Interviewer: An arginine on a loop marks this highly charged site on our target, an acetyltransferase of the group that includes ribosomal protein N-acetylases. The design is a 79-residue minibinder.

The target sequence is: MQSIEIKAPLTLTTERLRLRQFTEADLPDYAKMLADDEVMRYMANGQGYDLDAAWKSLALMLGHWRLRGYGLWALEEIESGRLLGRAGLYYPQGWPGMEIGWLLRRASWGQGYAYEAAQAIREVAYSHVGASSLVSLIHPMNARSRRVAEKLGGKACKKLEIQQKQVLLYSIPRS

The starting binder is: SKEELKKILEKQLKSLKEEINKYEDAIDEQVEKWFEAKKNGASEKKIEQIKANKEDLYDELFLVQKEYNEVKKEYKKLQ

Here is the predicted structure of the unmutated complex.
Amino acid sequence: MQSIEIKAPLTLTTERLRLRQFTEADLPDYAKMLADDEVMRYMANGQGYDLDAAWKSLALMLGHWRLRGYGLWALEEIESGRLLGRAGLYYPQGWPGMEIGWLLRRASWGQGYAYEAAQAIREVAYSHVGASSLVSLIHPMNARSRRVAEKLGGKACKKLEIQQKQVLLYSIPRS
Amino acid sequence: SKEELKKILEKQLKSLKEEINKYEDAIDEQVEKWFEAKKNGASEKKIEQIKANKEDLYDELFLVQKEYNEVKKEYKKLQ
């Protein structure tokens, strides 16, 4: 069995962000973000993660890169070196398509970071990874994420159930 | 003058950034306390107090960030 080839750039730079690979050294800051009920409101059970769950989340992101050759990047603010969140491409077994997604610490909301990252990641999906289509799966009440998808030109195509949650499937066009 | 205004706004941005960093550090401290309290089996009341402290700090942070963004917008008009 051949190794999975790296398909996406391991790093990217935008105006304000360095998109880089997570390491275990990120766990303290990553766990702080995931512990926030407000950040996790529209995820799984709607509650913040403990450290064990945060570690498993980190491991899954690294494993996704190993298995698919692309995945989620750590979003680092260039100016401060601070971890702001995660964003990237997500396509586990059983997913309806290649998903583009983002999750930011609460302190970083309302500053355009998700959209800035998503624009660069969309280009990677279509130009480097060779996606034929790109989706976002967004909880209907998640107004912030829906706004980002809409700014990308995304349109809600249908409702579906994933992991016992109703979500909107947004089709995200090329730039 | 335009140059004097730029210098005033630069000082304001620096001061607001320092205040933002102060609130972010205080929030991180509350999250560390939350992790320790959960690990040590602290009461629900103590856990809720830590959460309430964190929410108060977020309220303050968002006010300072709003002011920062408004000043930054004015500064960019002078570029």

How do they meet?

Designer: Every verdict on binding is a prediction from a modelled interface, so structures and outcomes alike are computed, not measured. That arginine is target R82, and it and R105 form salt bridges with E24 on the binder's first helix. Further along, the same helix lies against target A31, K32 and A35. The second helix covers target R106 and A107. Each variant is compared with the parent, the best design so far.

Interviewer: What does the swap N21H do?

Designer: Binder N21, on the first helix, only grazes target R82. The variant is predicted to bind more tightly and becomes the parent. Histidine rests against R82, probably because its ring offers a broader surface to the arginine's flat end.

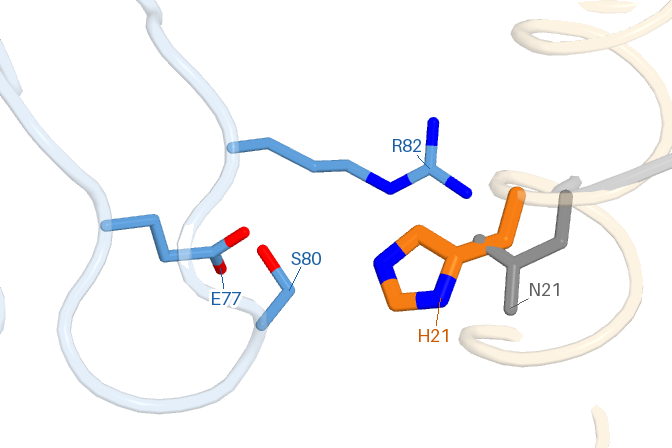
N21H with target E77, S80 and R82, showing the old side chain in gray, the new one in orange and target residues in blue. The close-ups each come from a single predicted structure, whose polar contacts are dashed; only those that persist from model to model count as bonds in the text.

Interviewer: How about K17Y, E24F and D59K together?

Designer: In this parent, binder K17 pairs with target E77, while E24 bridges to R82 and R105 and touches A107. Binder D59 has no lasting contact. The variant comes out ahead in the prediction, and all three swaps are kept.

Y17 hydrogen-bonds to target E77 and lies against it and E79. F24 settles among target R82, L84, R105 and A107, while K59 stays unengaged. Binder H21 gains hydrogen bonds to E77 and R82, and binder D28 picks up a salt bridge to R105. Plausibly the phenyl ring fills a partly nonpolar patch while its neighbours satisfy the charges, but no swap can take sole credit.

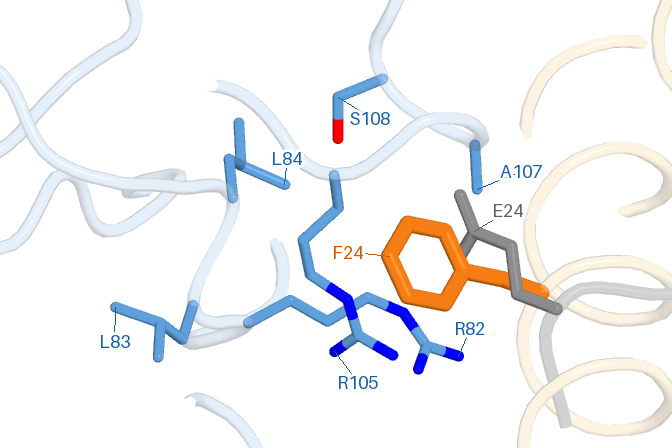
E24F among target R82, L84, R105 and A107.

Interviewer: What happens with E32W, W34F and Q65D?

Designer: Binder E32 forms a salt bridge with target K32, W34 brushes target A35, and Q65, on the second helix, hydrogen-bonds to the backbone of target A107. The prediction puts this variant far behind, with no reliable placement on the target. Tryptophan cannot keep the charge pair, and aspartate cannot donate a hydrogen bond as glutamine can, so either might contribute.

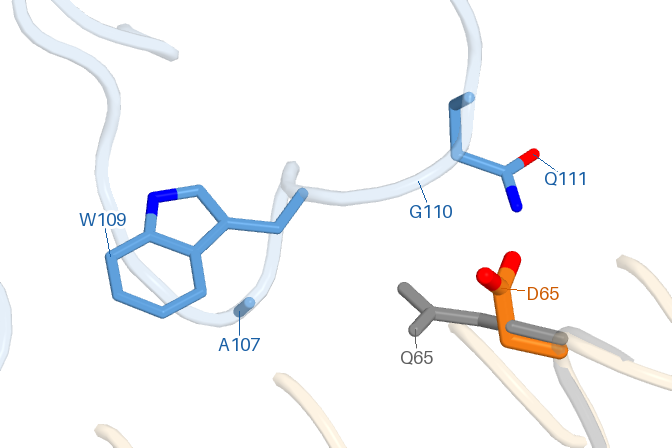
Q65D laid onto the parent's pose, near target A107, W109, G110 and Q111.

Interviewer: And H21A alone?

Designer: Binder H21 hydrogen-bonds to target E77 and R82 and leans on the arginine. With alanine, the design is predicted to bind far more weakly. A21 hardly reaches R82 and loses those bonds, suggesting that the position needs histidine's reach and polar ring.

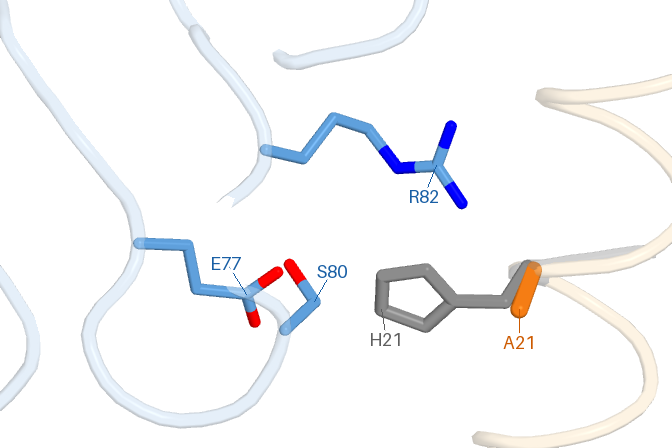
H21A beside target E77, S80 and R82.

Interviewer: What about combining H21E, Y58A and Q65Y?

Designer: Besides H21's links to target E77 and R82, this involves binder Y58, which lies over target R106 and A107, and Q65's bond to the A107 backbone. The variant comes out far behind in the prediction. Its placement is too uncertain to read contacts from. Losing histidine was costly before and may be here, though the other swaps could matter too.

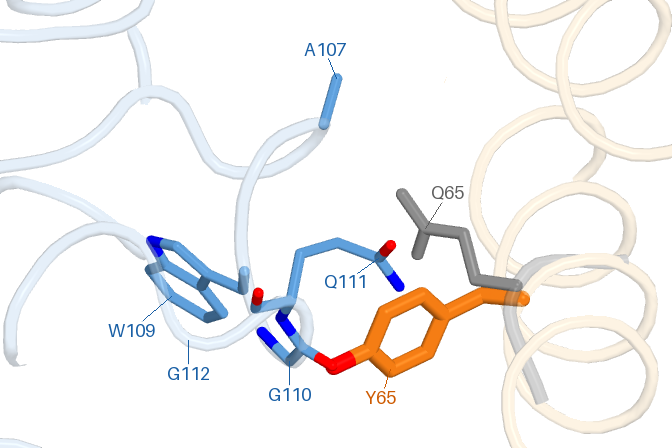
Q65Y laid onto the parent's pose, near target A107, W109, G110 and Q111.

Interviewer: How does V31T fare?

Designer: Binder V31, on the first helix, touches target K32. Predicted binding is about the same, so the parent stays. Threonine keeps that contact, presumably because it has nearly the same size and branched shape as valine.

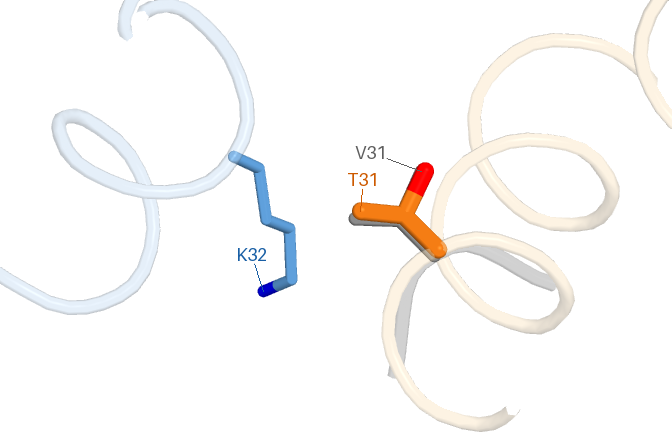
V31T next to target K32.

Interviewer: What comes of S15P, E32D and Q65K?

Designer: Binder S15 makes no consistent contact, E32 rests on and pairs with target K32, and Q65 bonds to the target's A107 backbone. This variant is predicted to bind more tightly and is the new parent.

D32 preserves the salt bridge. K65 hydrogen-bonds to the backbones of target A107 and W109 and lies along Q111, although binder N69 loses its bond to Q111. Lysine's amino group suits exposed backbone oxygens, which may explain the gain, but that swap isn't isolated. P15 has no steady target contact, and proline usually strains a helix, so it may simply be a passenger.

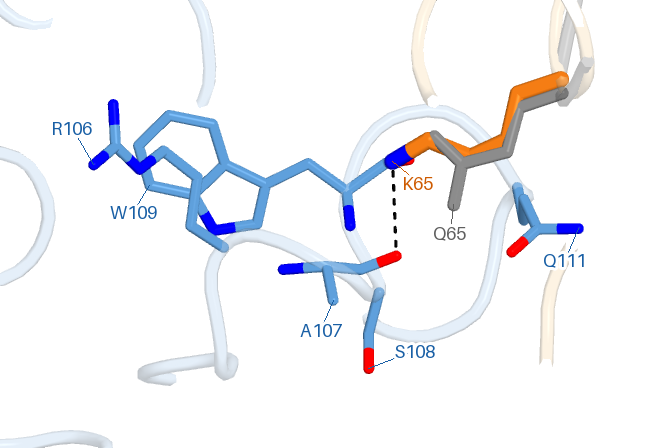
Q65K with target R106, A107, S108, W109 and Q111.

Interviewer: From there, what does D32Y do?

Designer: Binder D32 holds the salt bridge to target K32. The swap leaves the design far behind in the prediction. Tyrosine finds no stable partner, binder F24 loses contact with target R105, and binder F35 with target A35. Since glutamate and aspartate both pair with K32, an acid here probably helps hold the first helix in place.

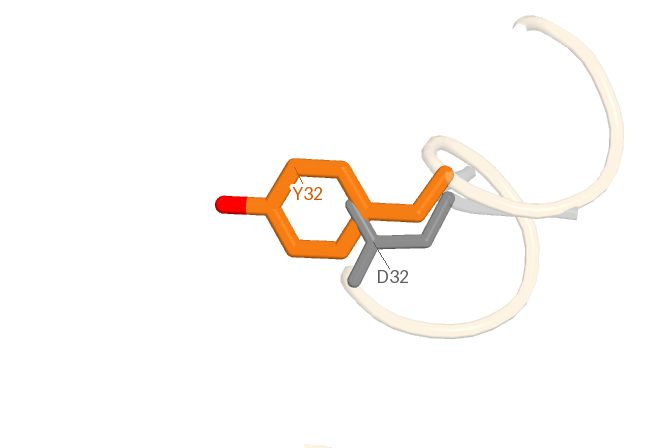
D32Y with the old binder laid onto the new pose, and no target residue close enough to draw.

Interviewer: And D25Q, D28Q and W34L?

Designer: Binder D25 pairs with target R82. D28 bridges to R82 and R105, touches target K32 and sits near the like-charged D29. Binder W34 just skims target A35. Binding is predicted to be much weaker, and no dependable arrangement emerges. Neutralizing the acids that face the arginines is a likely cause, though an effect of W34L cannot be excluded.

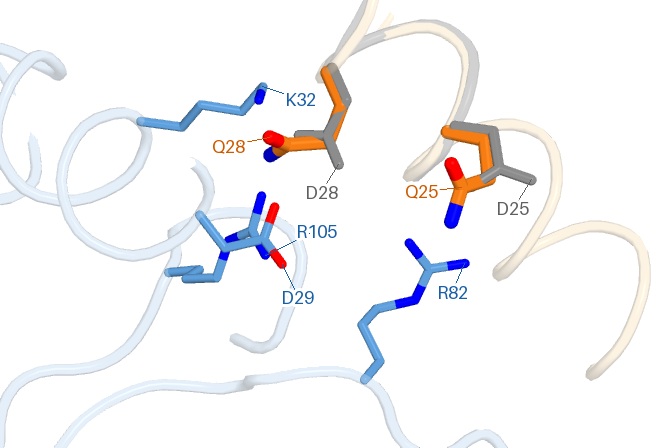
D28Q and D25Q laid onto the parent's pose, with target D29, K32, R82 and R105.

Interviewer: What about Y17E, F24D and K65Q?

Designer: Binder Y17 engages target E77 and E79, F24 occupies the patch around L84, and K65 reaches A107, W109 and Q111. The variant is predicted to bind far more weakly.

E17 has no steady contact, perhaps repelled by the target's glutamates. D24 forms salt bridges with R82 and R105 but leaves L84, and binder H21 loses its hydrogen bonds. Q65 bonds to the backbones of target R106 and A107. The swaps can't be separated, but the new salt bridges apparently don't repay the losses.

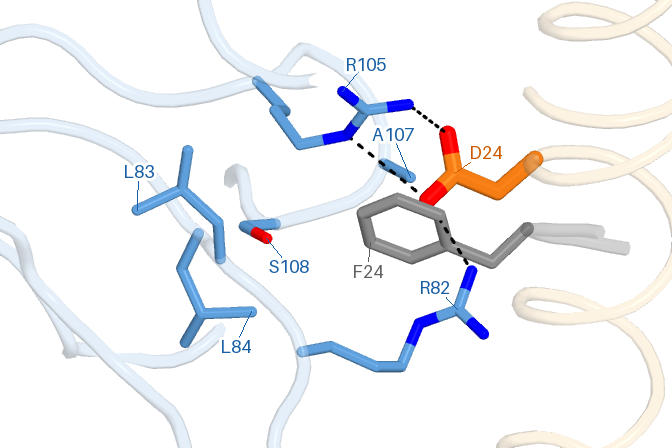
F24D among target R82, L84, R105 and A107.

Interviewer: What does reversing a charge with K54E do?

Designer: Binder K54, on the second helix, sits near target R106, which is also positive. The prediction is essentially level, and the parent is retained. E54 ends up near target D36, so it may trade one repulsion for another.

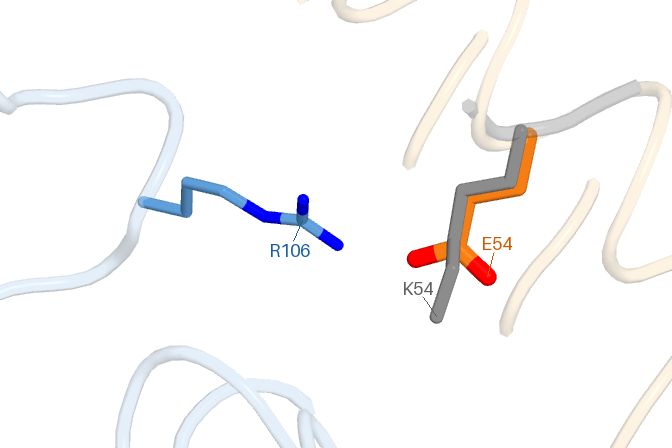
K54E near target R106.

Interviewer: And E70K?

Designer: Binder E70, also on the second helix, has no regular target partner. Predicted binding hardly changes, and the swap isn't kept. Binder N69 regains its hydrogen bond to target Q111, but K70 itself stays off the interface, which is probably why its charge matters little.

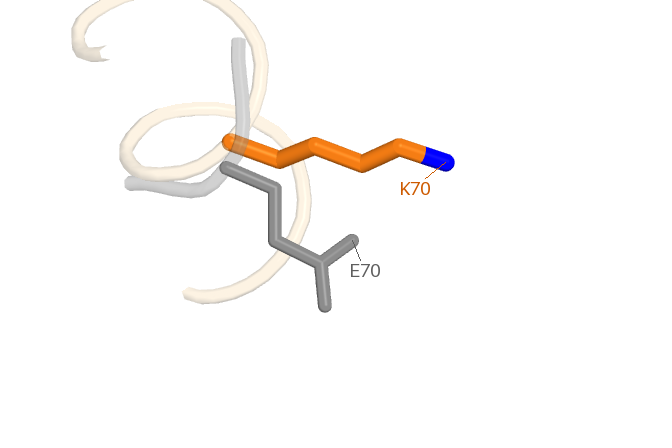
E70K, with no target residue near enough to draw.

Interviewer: How does V31T behave on the current parent?

Designer: Binder V31 still lies against target K32. Again the prediction is about even, and valine stays. T31 makes the same contact, supporting the idea that either small branched side chain fits.

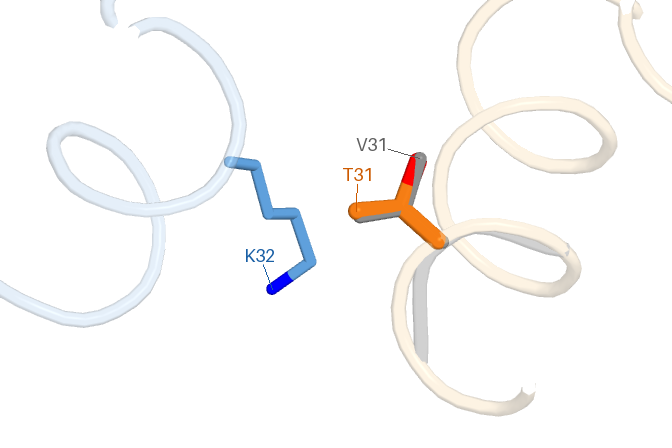
V31T beside target K32.

Interviewer: What happens with Y58W, L61M and K65I?

Designer: Binder Y58 covers target R106 and A107, L61 touches A107, and K65 bonds to the backbone at A107 and W109. This variant falls far behind in the prediction, without a trustworthy bound structure. Isoleucine's side chain cannot make lysine's hydrogen bonds, and tryptophan might crowd the surface, but these are only inferences.

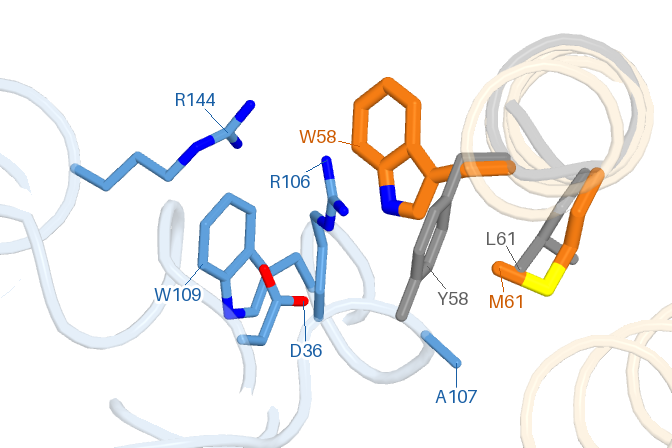
Y58W and L61M laid onto the parent's pose, with target D36, R106, A107, W109 and R144.

Interviewer: What about K54A?

Designer: Binder K54's only notable interaction is its closeness to the positive target R106. The alanine variant is predicted to bind far more weakly and cannot be placed with confidence. The contacts don't explain this. Since glutamate is tolerated, a long polar side chain may matter more than the sign of its charge.

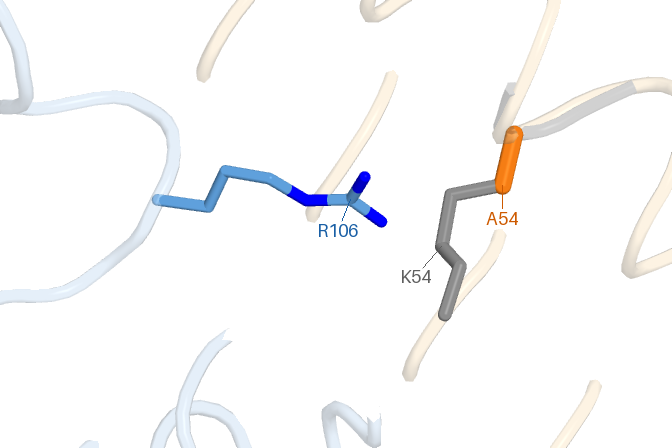
K54A laid onto the parent's pose, near target R106.

Interviewer: Which design is best overall?

Designer: The one carrying S15P, K17Y, N21H, E24F, E32D, D59K and Q65K. It comes out far ahead of the start in the prediction, with a confidently modelled interface.

Its sequence is: SKEELKKILEKQLKPLYEEIHKYFDAIDEQVDKWFEAKKNGASEKKIEQIKANKEDLYKELFLVKKEYNEVKKEYKKLQ

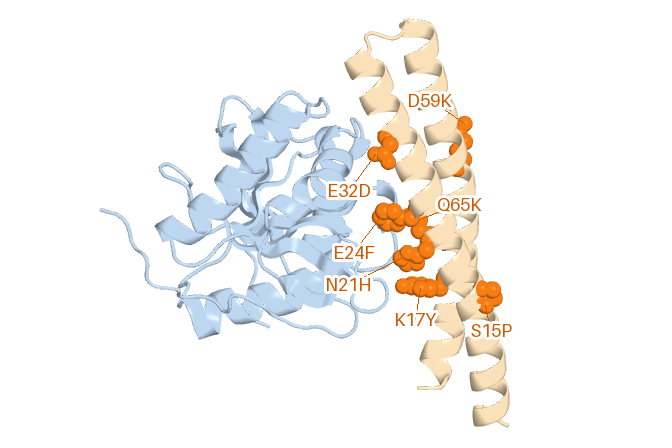
The whole final complex, with the target in pale blue, the binder in pale orange and side chains that differ from the start as orange spheres.

Interviewer: So what does this target want from a binder?

Designer: On the first helix, the predictions favor rings followed by acids. Binder Y17 meets target E77 and E79, H21 links E77 and R82, and F24 covers L84 and the neighbouring arginines. Acids at binder positions 25 and 28 pair with those arginines, and another at 32 pairs with target K32. Valine or threonine serves at 31, while F35 rests on the target helix around K32.

On the second helix, they favor keeping E55, Y58 and L61 against target R106 and A107, with a hydrogen-bond donor such as lysine at 65 reaching the target backbone.

Single swaps make the clearest case for histidine at 21 and an acid at 32, whereas most other preferences rest on grouped swaps or contacts alone. The predictions argue against alanine at 21 or 54 and a bulky aromatic at 32. More tentatively, they disfavor acids at 17 and 24, neutralizing 25 and 28, and removing the donor at 65.